# Side-chain swaps in a minibinder against adenylyl-sulfate kinase

A tryptophan on a helix of adenylyl-sulfate kinase was the landmark of the site addressed by this 69-residue minibinder. Beside it lay a hydrophobic patch of leucine, isoleucine, valine and methionine side chains. All structures and outcomes here came from computational prediction, and none was measured in an experiment.

Target sequence: MVIWLIGMSGAGKTCIGKALYKKIKKKHINSVFIDGDDIRNIMNQDLGYTTEDRKKNADRICRLCKWLESQGIIVICSILSIFHESQEWNRKNYSHYFEVFIDVPFEILKTRDNKNIYSMALQGEIKNVVGVDIKFKPPQEPDLVIKNDQELETFEQLANEIIKNIKGL

Starting binder: NNEEELEEDEEMLKGMEPFSPYFLVGLLAKAMSREQMEKFYERYKPVMSEDDRKAFLEFFSGDGEEFLR

The two are predicted to dock like this:
């Protein structure tokens, strides 16, 4: 089983993913959490943030998730993915793929802006920011959509909602 | 046949190639018991790189705390 949590920067995908992983780990010891930014750090930032480099990063994460699933490991992956091709590849190639879209309006993301990513991009200080100079393409066929625009629910509560929607978990 | 089985094992491990052996061992250590890790190592060591084998052996020697961080 591979669970993808897709969302823009500031949507909460990593925090929700960690909460989900913690709950799954209690019942399924053979499980891991993967975050797209952690992969970039481990690879010594060998890839940038251009659309081409984002696609390369998504592709290596897709293959890593497939390999882990083949070893009987449940994978929880938090990633910013704008690539419908990668999402379709996952559906065809994983034994059990569950796709969660964490949907937050851009105006809310700008107010959260925890890393000053959106403010710097809007001021022209950085480039290749999804939602500013790269168009965000939401998933076409998510298995679940999570609204995290008002922060009325805890990450634990959102993780419970995800678990309720995954059959056999 | 053993030659066909070895080729399949090598092909399985190629899906890991962009990642460092230490990262992969650390990732497996979060997902597997030590016993499962030992079985994985014994199963695939004939087709592992020297760097892969070294990373697993370092994990088994008790340096595993570095892999769990």
């Amino acid at each position: 089983m591979v669970i993808w949590l897709i969302g823009m920067s500031g949507a909460g995908k990593t925090c929700i993913g960690k909460a989900l992983y913690k709950k799954i780990k209690k019942k399924h010891i053979n499980s891991v959490f993967i975050d797209g930014d952690d992969i970039r750090n481990i690879m010594n930032q060998d890839l940038g943030y251009t659309t081409e480099d984002r696609k390369k990063n998504a592709d290596r994460i897709c293959r890593l998730c497939k390999w882990l699933e083949s070893q009987g490991i449940i994978v929880i992956c938090s990633i910013l993915s704008i690539f419908h091709e990668s999402q379709e590849w996952n559906r065809k190639n994983y034994s059990h793929y569950f796709e969660v879209f964490i949907d937050v309006p851009f105006e809310i993301l700008k107010t959260r802006d925890n890393k000053n990513i959106y403010s710097m991009a809007l001021q022209g200080e950085i480039k290749n920011v999804v939602g500013v100079d790269i168009k965000f393409k939401p998933p076409q066929e998510p298995d679940l959509v999570i609204k995290n625009d008002q922060e009325l629910e805890t990450f634990e509560q959102l993780a419970n909602e995800i678990i309720k929607n995954i059959k056999g978990l | 046949n053993n030659e066909e089985e070895l080729e399949e094992d090598e092909e399985m491990l190629k899906g890991m190639e962009p990642f460092s052996p230490y990262f992969l061992v650390g990732l497996l250590a979060k997902a597997m018991s030590r016993e499962q890790m030992e079985k994985f190592y014994e199963r695939y060591k004939p087709v592992m790189s020297e760097d892969d084998r070294k990373a697993f052996l370092e994990f088994f020697s008790g340096d595993g705390e570095e892999f769990l961080r």

In the starting model, target W67 was surrounded by binder M12 and M16 from helix 1, L28 from helix 2 and F40 from helix 3. Binder F19, F23 and L27 covered the neighbouring patch around target L64. At the edge, binder K30 and A31 made backbone hydrogen bonds to target K25 and N30, respectively. Each candidate was built on the best design so far and compared with it, and all swaps refer to binder positions.

## F19I + F23M

Loop residue F19 rested on target I39, M43, R60 and L64, while F23 in helix 2 lay against target I39, I42 and L64. With both replaced, the candidate underperformed the start by a wide margin in silico, and no reliable complex was predicted. The aliphatic side chains probably covered the patch less well than the rings, although neither swap could be blamed individually.

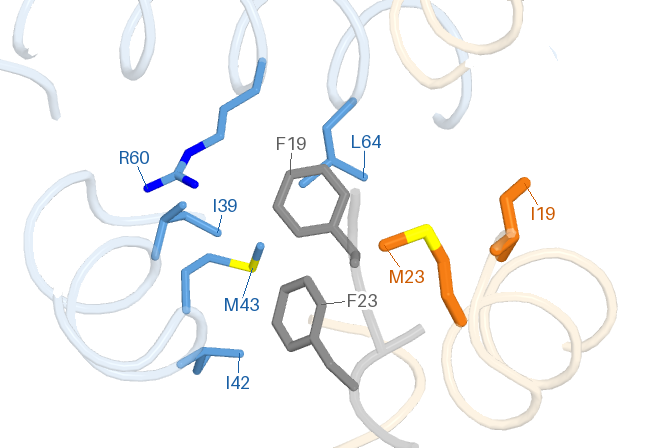
F19I + F23M laid onto the earlier pose near target I39, I42, M43, R60 and L64, with old side chains in gray, new ones in orange and target residues in blue. Throughout, dashed lines are the polar contacts of just the one model drawn; the text counts only contacts that most of the models share.

## E58N

E58, in helix 4, had no persistent contact with the target. Exchanging its carboxylate for a shorter, neutral amide left the candidate level with the start. N58 also stayed clear of the target, which probably explained the indifference, and the swap was not kept.

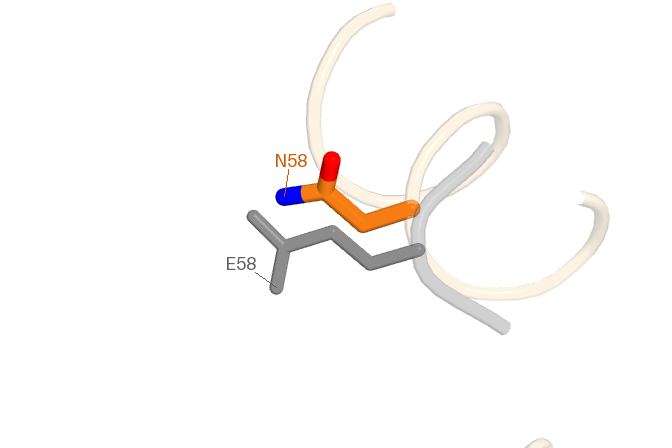
E58N, with no target residue near enough to be drawn.

## E10R + F19W

E10 in helix 1 lacked a steady partner on the target, whereas F19 sat on target I39, M43, R60 and L64. This pair outperformed the start in silico and became the best design so far.

W19 touched the same residues as F19, and R10 remained off the interface. Elsewhere, binder M12 gained a backbone hydrogen bond to target W67, and binder F40 lost contact with target Q71. The broader indole may have suited the patch, but its effect could not be separated from the charge reversal at position 10.

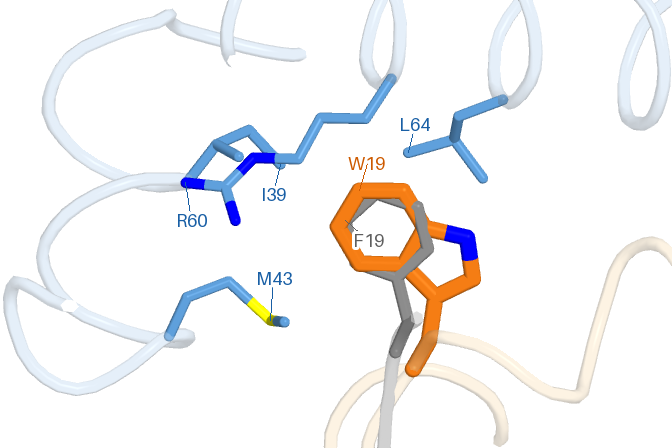
F19W beside target I39, M43, R60 and L64.

## Y41F + D52L

Neither Y41 in helix 3 nor D52 in helix 4 engaged the target consistently. The candidate, which shed a hydroxyl and a negative charge, performed about as well as the best design so far. F41 and L52 found no lasting contacts either, and the pair was set aside.

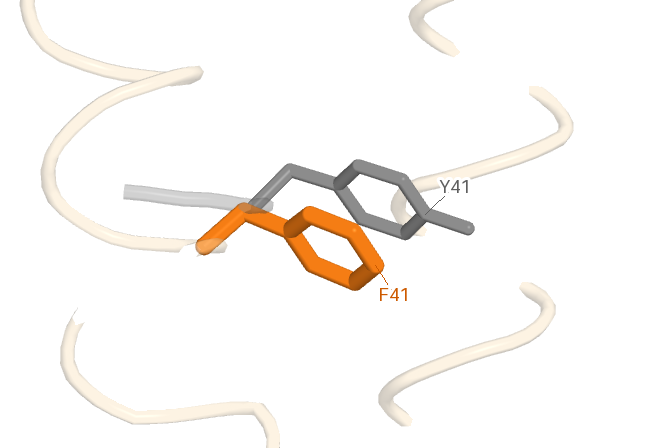
Y41F, with no target residue within drawing range.

## L28V + F40I

L28 in helix 2 and F40 in helix 3 both leaned on target W67. In silico, the double swap underperformed severely and was dropped. The binder could no longer be placed with confidence. Smaller, β-branched side chains may have fallen short of the tryptophan or been less comfortable in their helices, but the share of each swap was unknown.

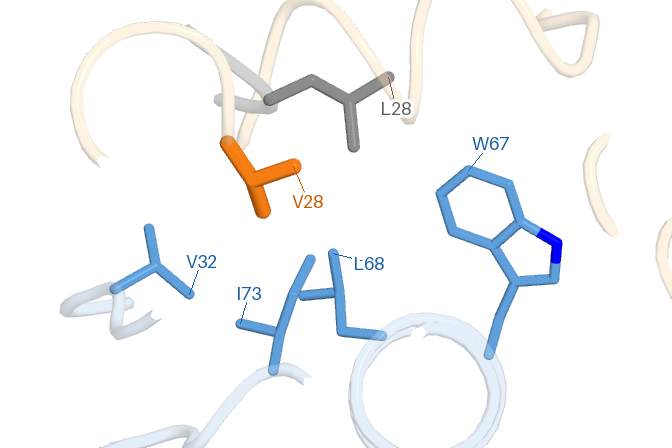
L28V superimposed on the earlier pose, with target V32, W67, L68 and I73.

## F23V + L27M

These positions lay a turn apart on helix 2, with F23 against target I39, I42 and L64, and L27 against target V32, L64 and L68. The candidate greatly underperformed the best design so far and was not retained. Its predicted pose was too uncertain to assign contacts. Valine removed much of the bulk at position 23 and methionine added flexibility at 27, and either could have loosened the fit around target L64.

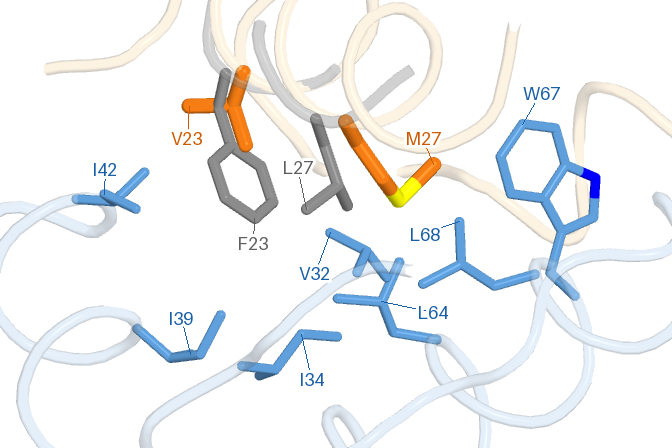
F23V + L27M laid onto the earlier pose among target V32, I39, I42, L64 and L68.

## P18D + Q36N

Loop residue P18 only grazed target M43, and Q36 in helix 3 formed a hydrogen bond with target N30. Swapping both produced a candidate that underperformed heavily in silico and was discarded. No dependable pose emerged. The shorter asparagine may have failed to reach target N30, or aspartate may have relaxed the loop carrying binder W19 while bringing charge close to the hydrophobic patch.

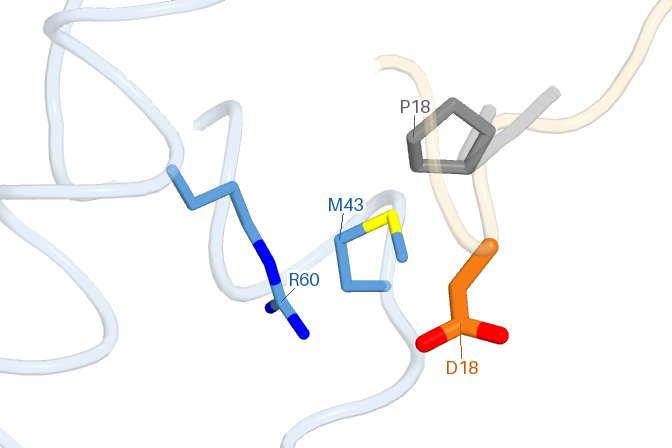
P18D near target M43 and R60.

## D9M

D9 sat in helix 1 without a stable target contact. Methionine at this position outperformed aspartate in silico, and the swap was carried forward.

M9 brushed target W67 and Q71, and the rest of the helix packed more broadly, with binder M12 reaching target S70, L13 reaching target W67 and M16 reaching target R63. In exchange, target W67 lost its backbone hydrogen bond with binder M12 and its contact with binder F40. A nonpolar side chain in place of a carboxylate plausibly helped helix 1 settle against the tryptophan.

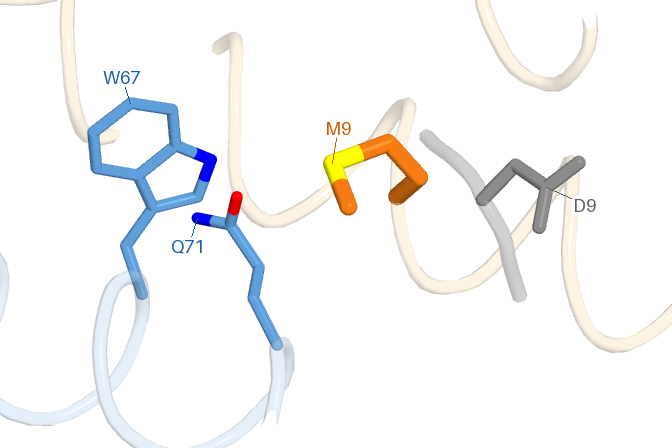
D9M beside target W67 and Q71, with the old binder laid onto the new pose.

## W19N + F40Y

W19 covered target I39, M43, R60 and L64, and F40 at this stage lay against target Q71. The candidate underperformed by a large margin in silico, so the best design so far stood. Without a trustworthy pose, new contacts could not be read. Placing a small polar amide on the hydrophobic patch was the more drastic change and the likelier cause, though this pair did not isolate it.

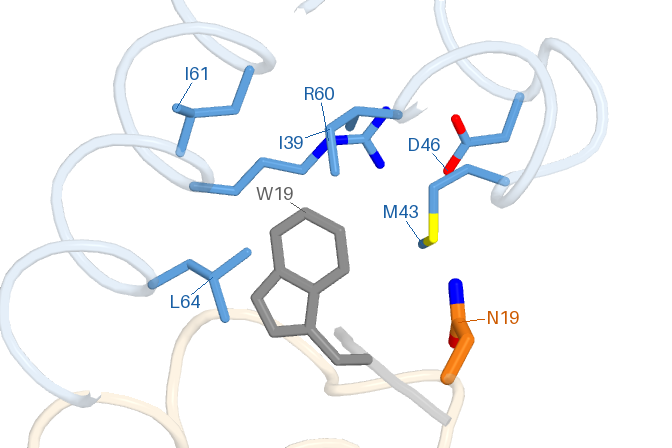
W19N overlaid on the earlier pose, with target I39, M43, D46, R60, I61 and L64.

## D52L

D52 in helix 4, still without a steady target contact, was now swapped alone. The resulting candidate outperformed the best design so far in silico and replaced it.

L52 did not engage the target, so the contacts offered no explanation. Leucine favors helices more than aspartate does and may have steadied the binder. Any such benefit apparently depended on context, because the same swap had made no clear difference alongside Y41F, before M9 was present.

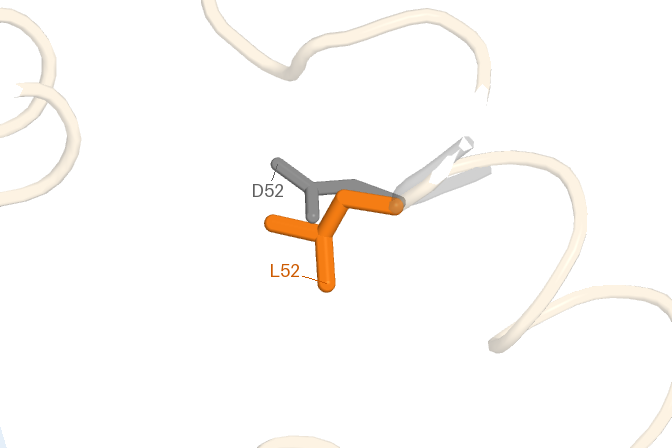
D52L, with no target residue close enough to appear.

## L27F

L27 in helix 2 nestled among target V32, L64 and L68. Phenylalanine underperformed it in silico, and leucine was kept.

F27 touched target I39 and L64 but no longer V32 or L68. Its neighbours rearranged as well: binder F23 traded target L64 for M43, binder W19 left target I61 and hydrogen-bonded to the backbone of target R60, and binder K30 met target V32. The ring seemed to fit poorly in the space that leucine had filled, and the added contacts evidently did not compensate.

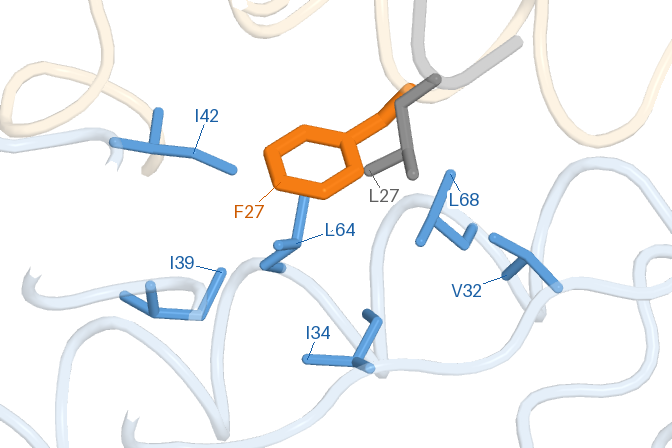
L27F among target V32, I34, I39, I42, L64 and L68.

## W19F + F40Y

W19 spanned target I39, M43, R60, I61 and L64, while F40 contacted target Q71. In silico, this combination outperformed the best design so far, and both swaps were adopted.

The restored F19 covered a smaller area, comprising target M43, R60 and L64. Y40 packed against target W67 and Q71 and made a hydrogen bond to W67, and binder M32 gained contact with target I73. Tyrosine's combination of a ring and a polar tip was a plausible source of the gain, but it was not tested alone. The result also pointed to asparagine as the main liability in W19N + F40Y.

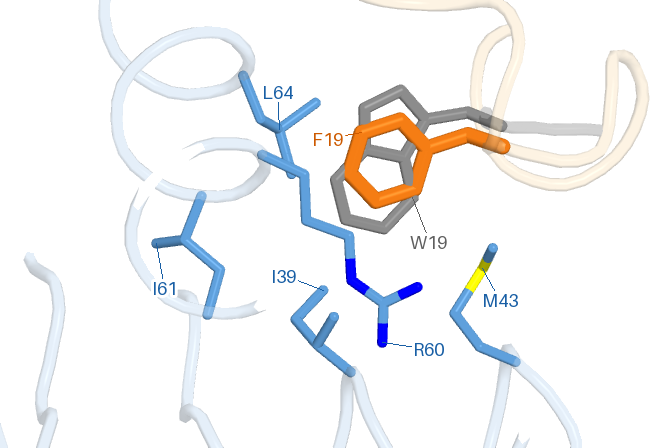
W19F beside target I39, M43, R60, I61 and L64.

## L68F + R69Q

Binder L68 and R69 formed the C-terminal tail and had no regular contact with the target. Changing them left performance essentially unchanged, and neither swap was kept. F68 stayed unengaged and Q69 only skimmed target I42, probably too lightly to matter.

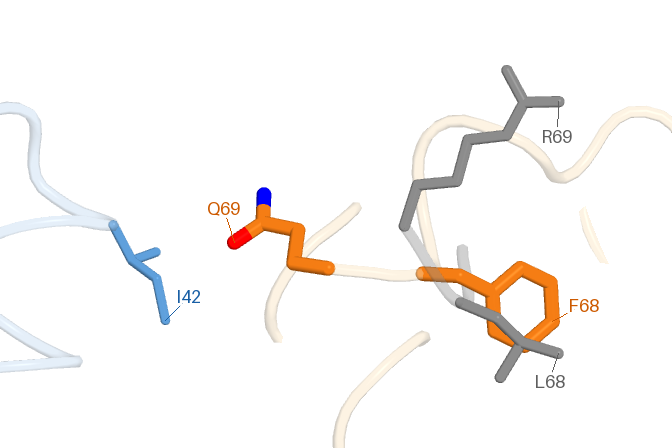
L68F + R69Q, shown with target I42.

## M9H

M9 in helix 1 was by now packed against target W67. The histidine candidate roughly matched the best design so far, and methionine stayed. H9 made glancing contact with target W67 and Q71. Since both residues served, the earlier gain at this position may have owed more to removing aspartate than to any special fit of methionine.

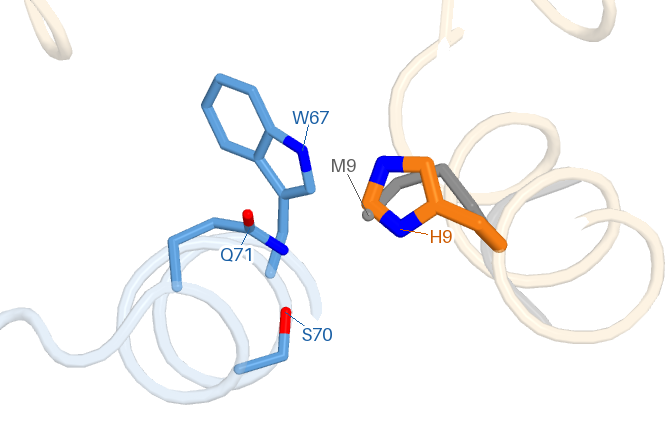
M9H near target W67, S70 and Q71.

## F19S

From its loop, F19 pressed on target M43, R60 and L64. The serine candidate underperformed in silico and was not carried forward. S19 held no steady contact with the target. This single swap isolated the value of the phenylalanine, as serine was presumably too short and polar to cover that end of the patch.

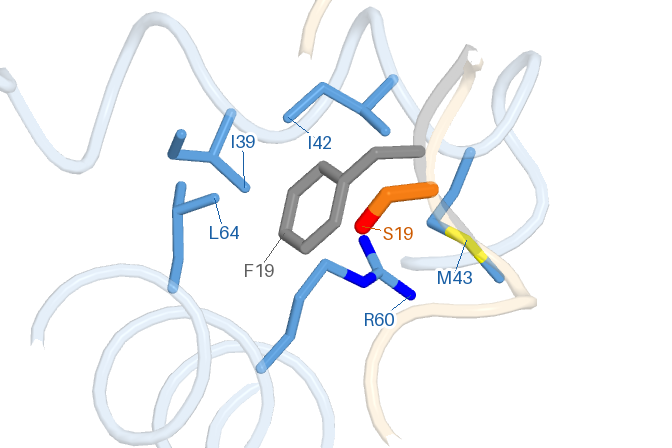
F19S with target I39, I42, M43, R60 and L64.

## R10K + M12L

In helix 1, R10 had no consistent target partner, while M12 lay across target K66, W67 and S70. The candidate came out on a par with the best design so far and was not adopted. K10 remained off the interface, L12 retained only target K66, and binder M9 lost its contact with target W67. The thinner packing had no evident cost, perhaps because other binder residues still enclosed the tryptophan.

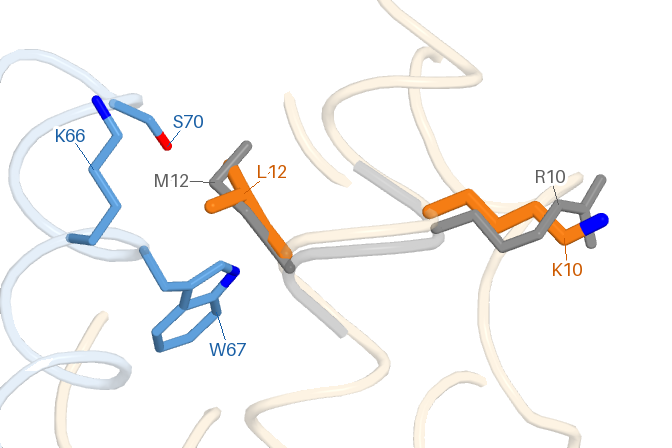
R10K + M12L, shown with target K66, W67 and S70.

## The final design and what the target favored

The best design overall came from the W19F + F40Y candidate. It differed from the start by D9M + E10R + F40Y + D52L, far outperformed it in silico, and had a confidently predicted interface.

Final binder: NNEEELEEMREMLKGMEPFSPYFLVGLLAKAMSREQMEKYYERYKPVMSEDLRKAFLEFFSGDGEEFLR

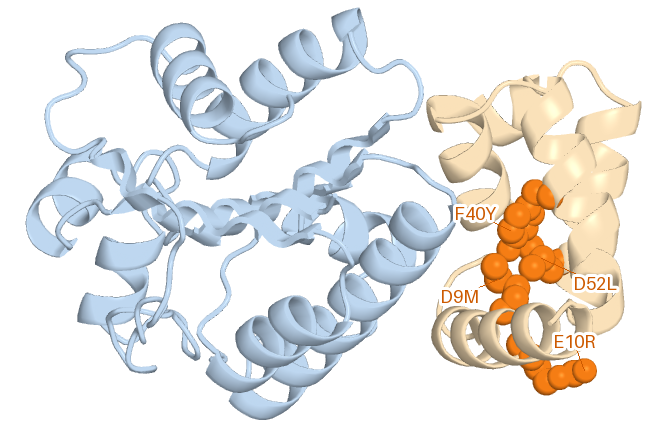
The whole final complex, with the target in pale blue, the binder in pale orange and the side chains that differ from the start as orange spheres.

The predictions favored a largely nonpolar enclosure for target W67, supplied by binder M9, M12, L13, M16, L24, L28 and Y40, with the tyrosine adding a hydrogen bond. The helix 1 edge was forgiving, accepting histidine at position 9 and leucine at 12, although aspartate at 9 fared less well. Away from the interface, most swaps made little difference, and leucine at 52 helped in one background for reasons the contacts did not show.

On the patch around target L64, the models preferred an aromatic residue at binder position 19, either phenylalanine or tryptophan, together with phenylalanine at 23 and leucine at 27. At the rim, the best design kept the backbone hydrogen bonds of binder K30 and A31 and the bond from binder Q36 to target N30.

Single swaps argued against serine at position 19 and phenylalanine at 27. Evidence from paired swaps also warned against shrinking F23, putting β-branched residues at 28 and 40, and replacing P18 and Q36 together. Predicted binding was best when aromatic rings and a well-fitted leucine covered the hydrophobic patch while the binder's helices closed around the target's tryptophan.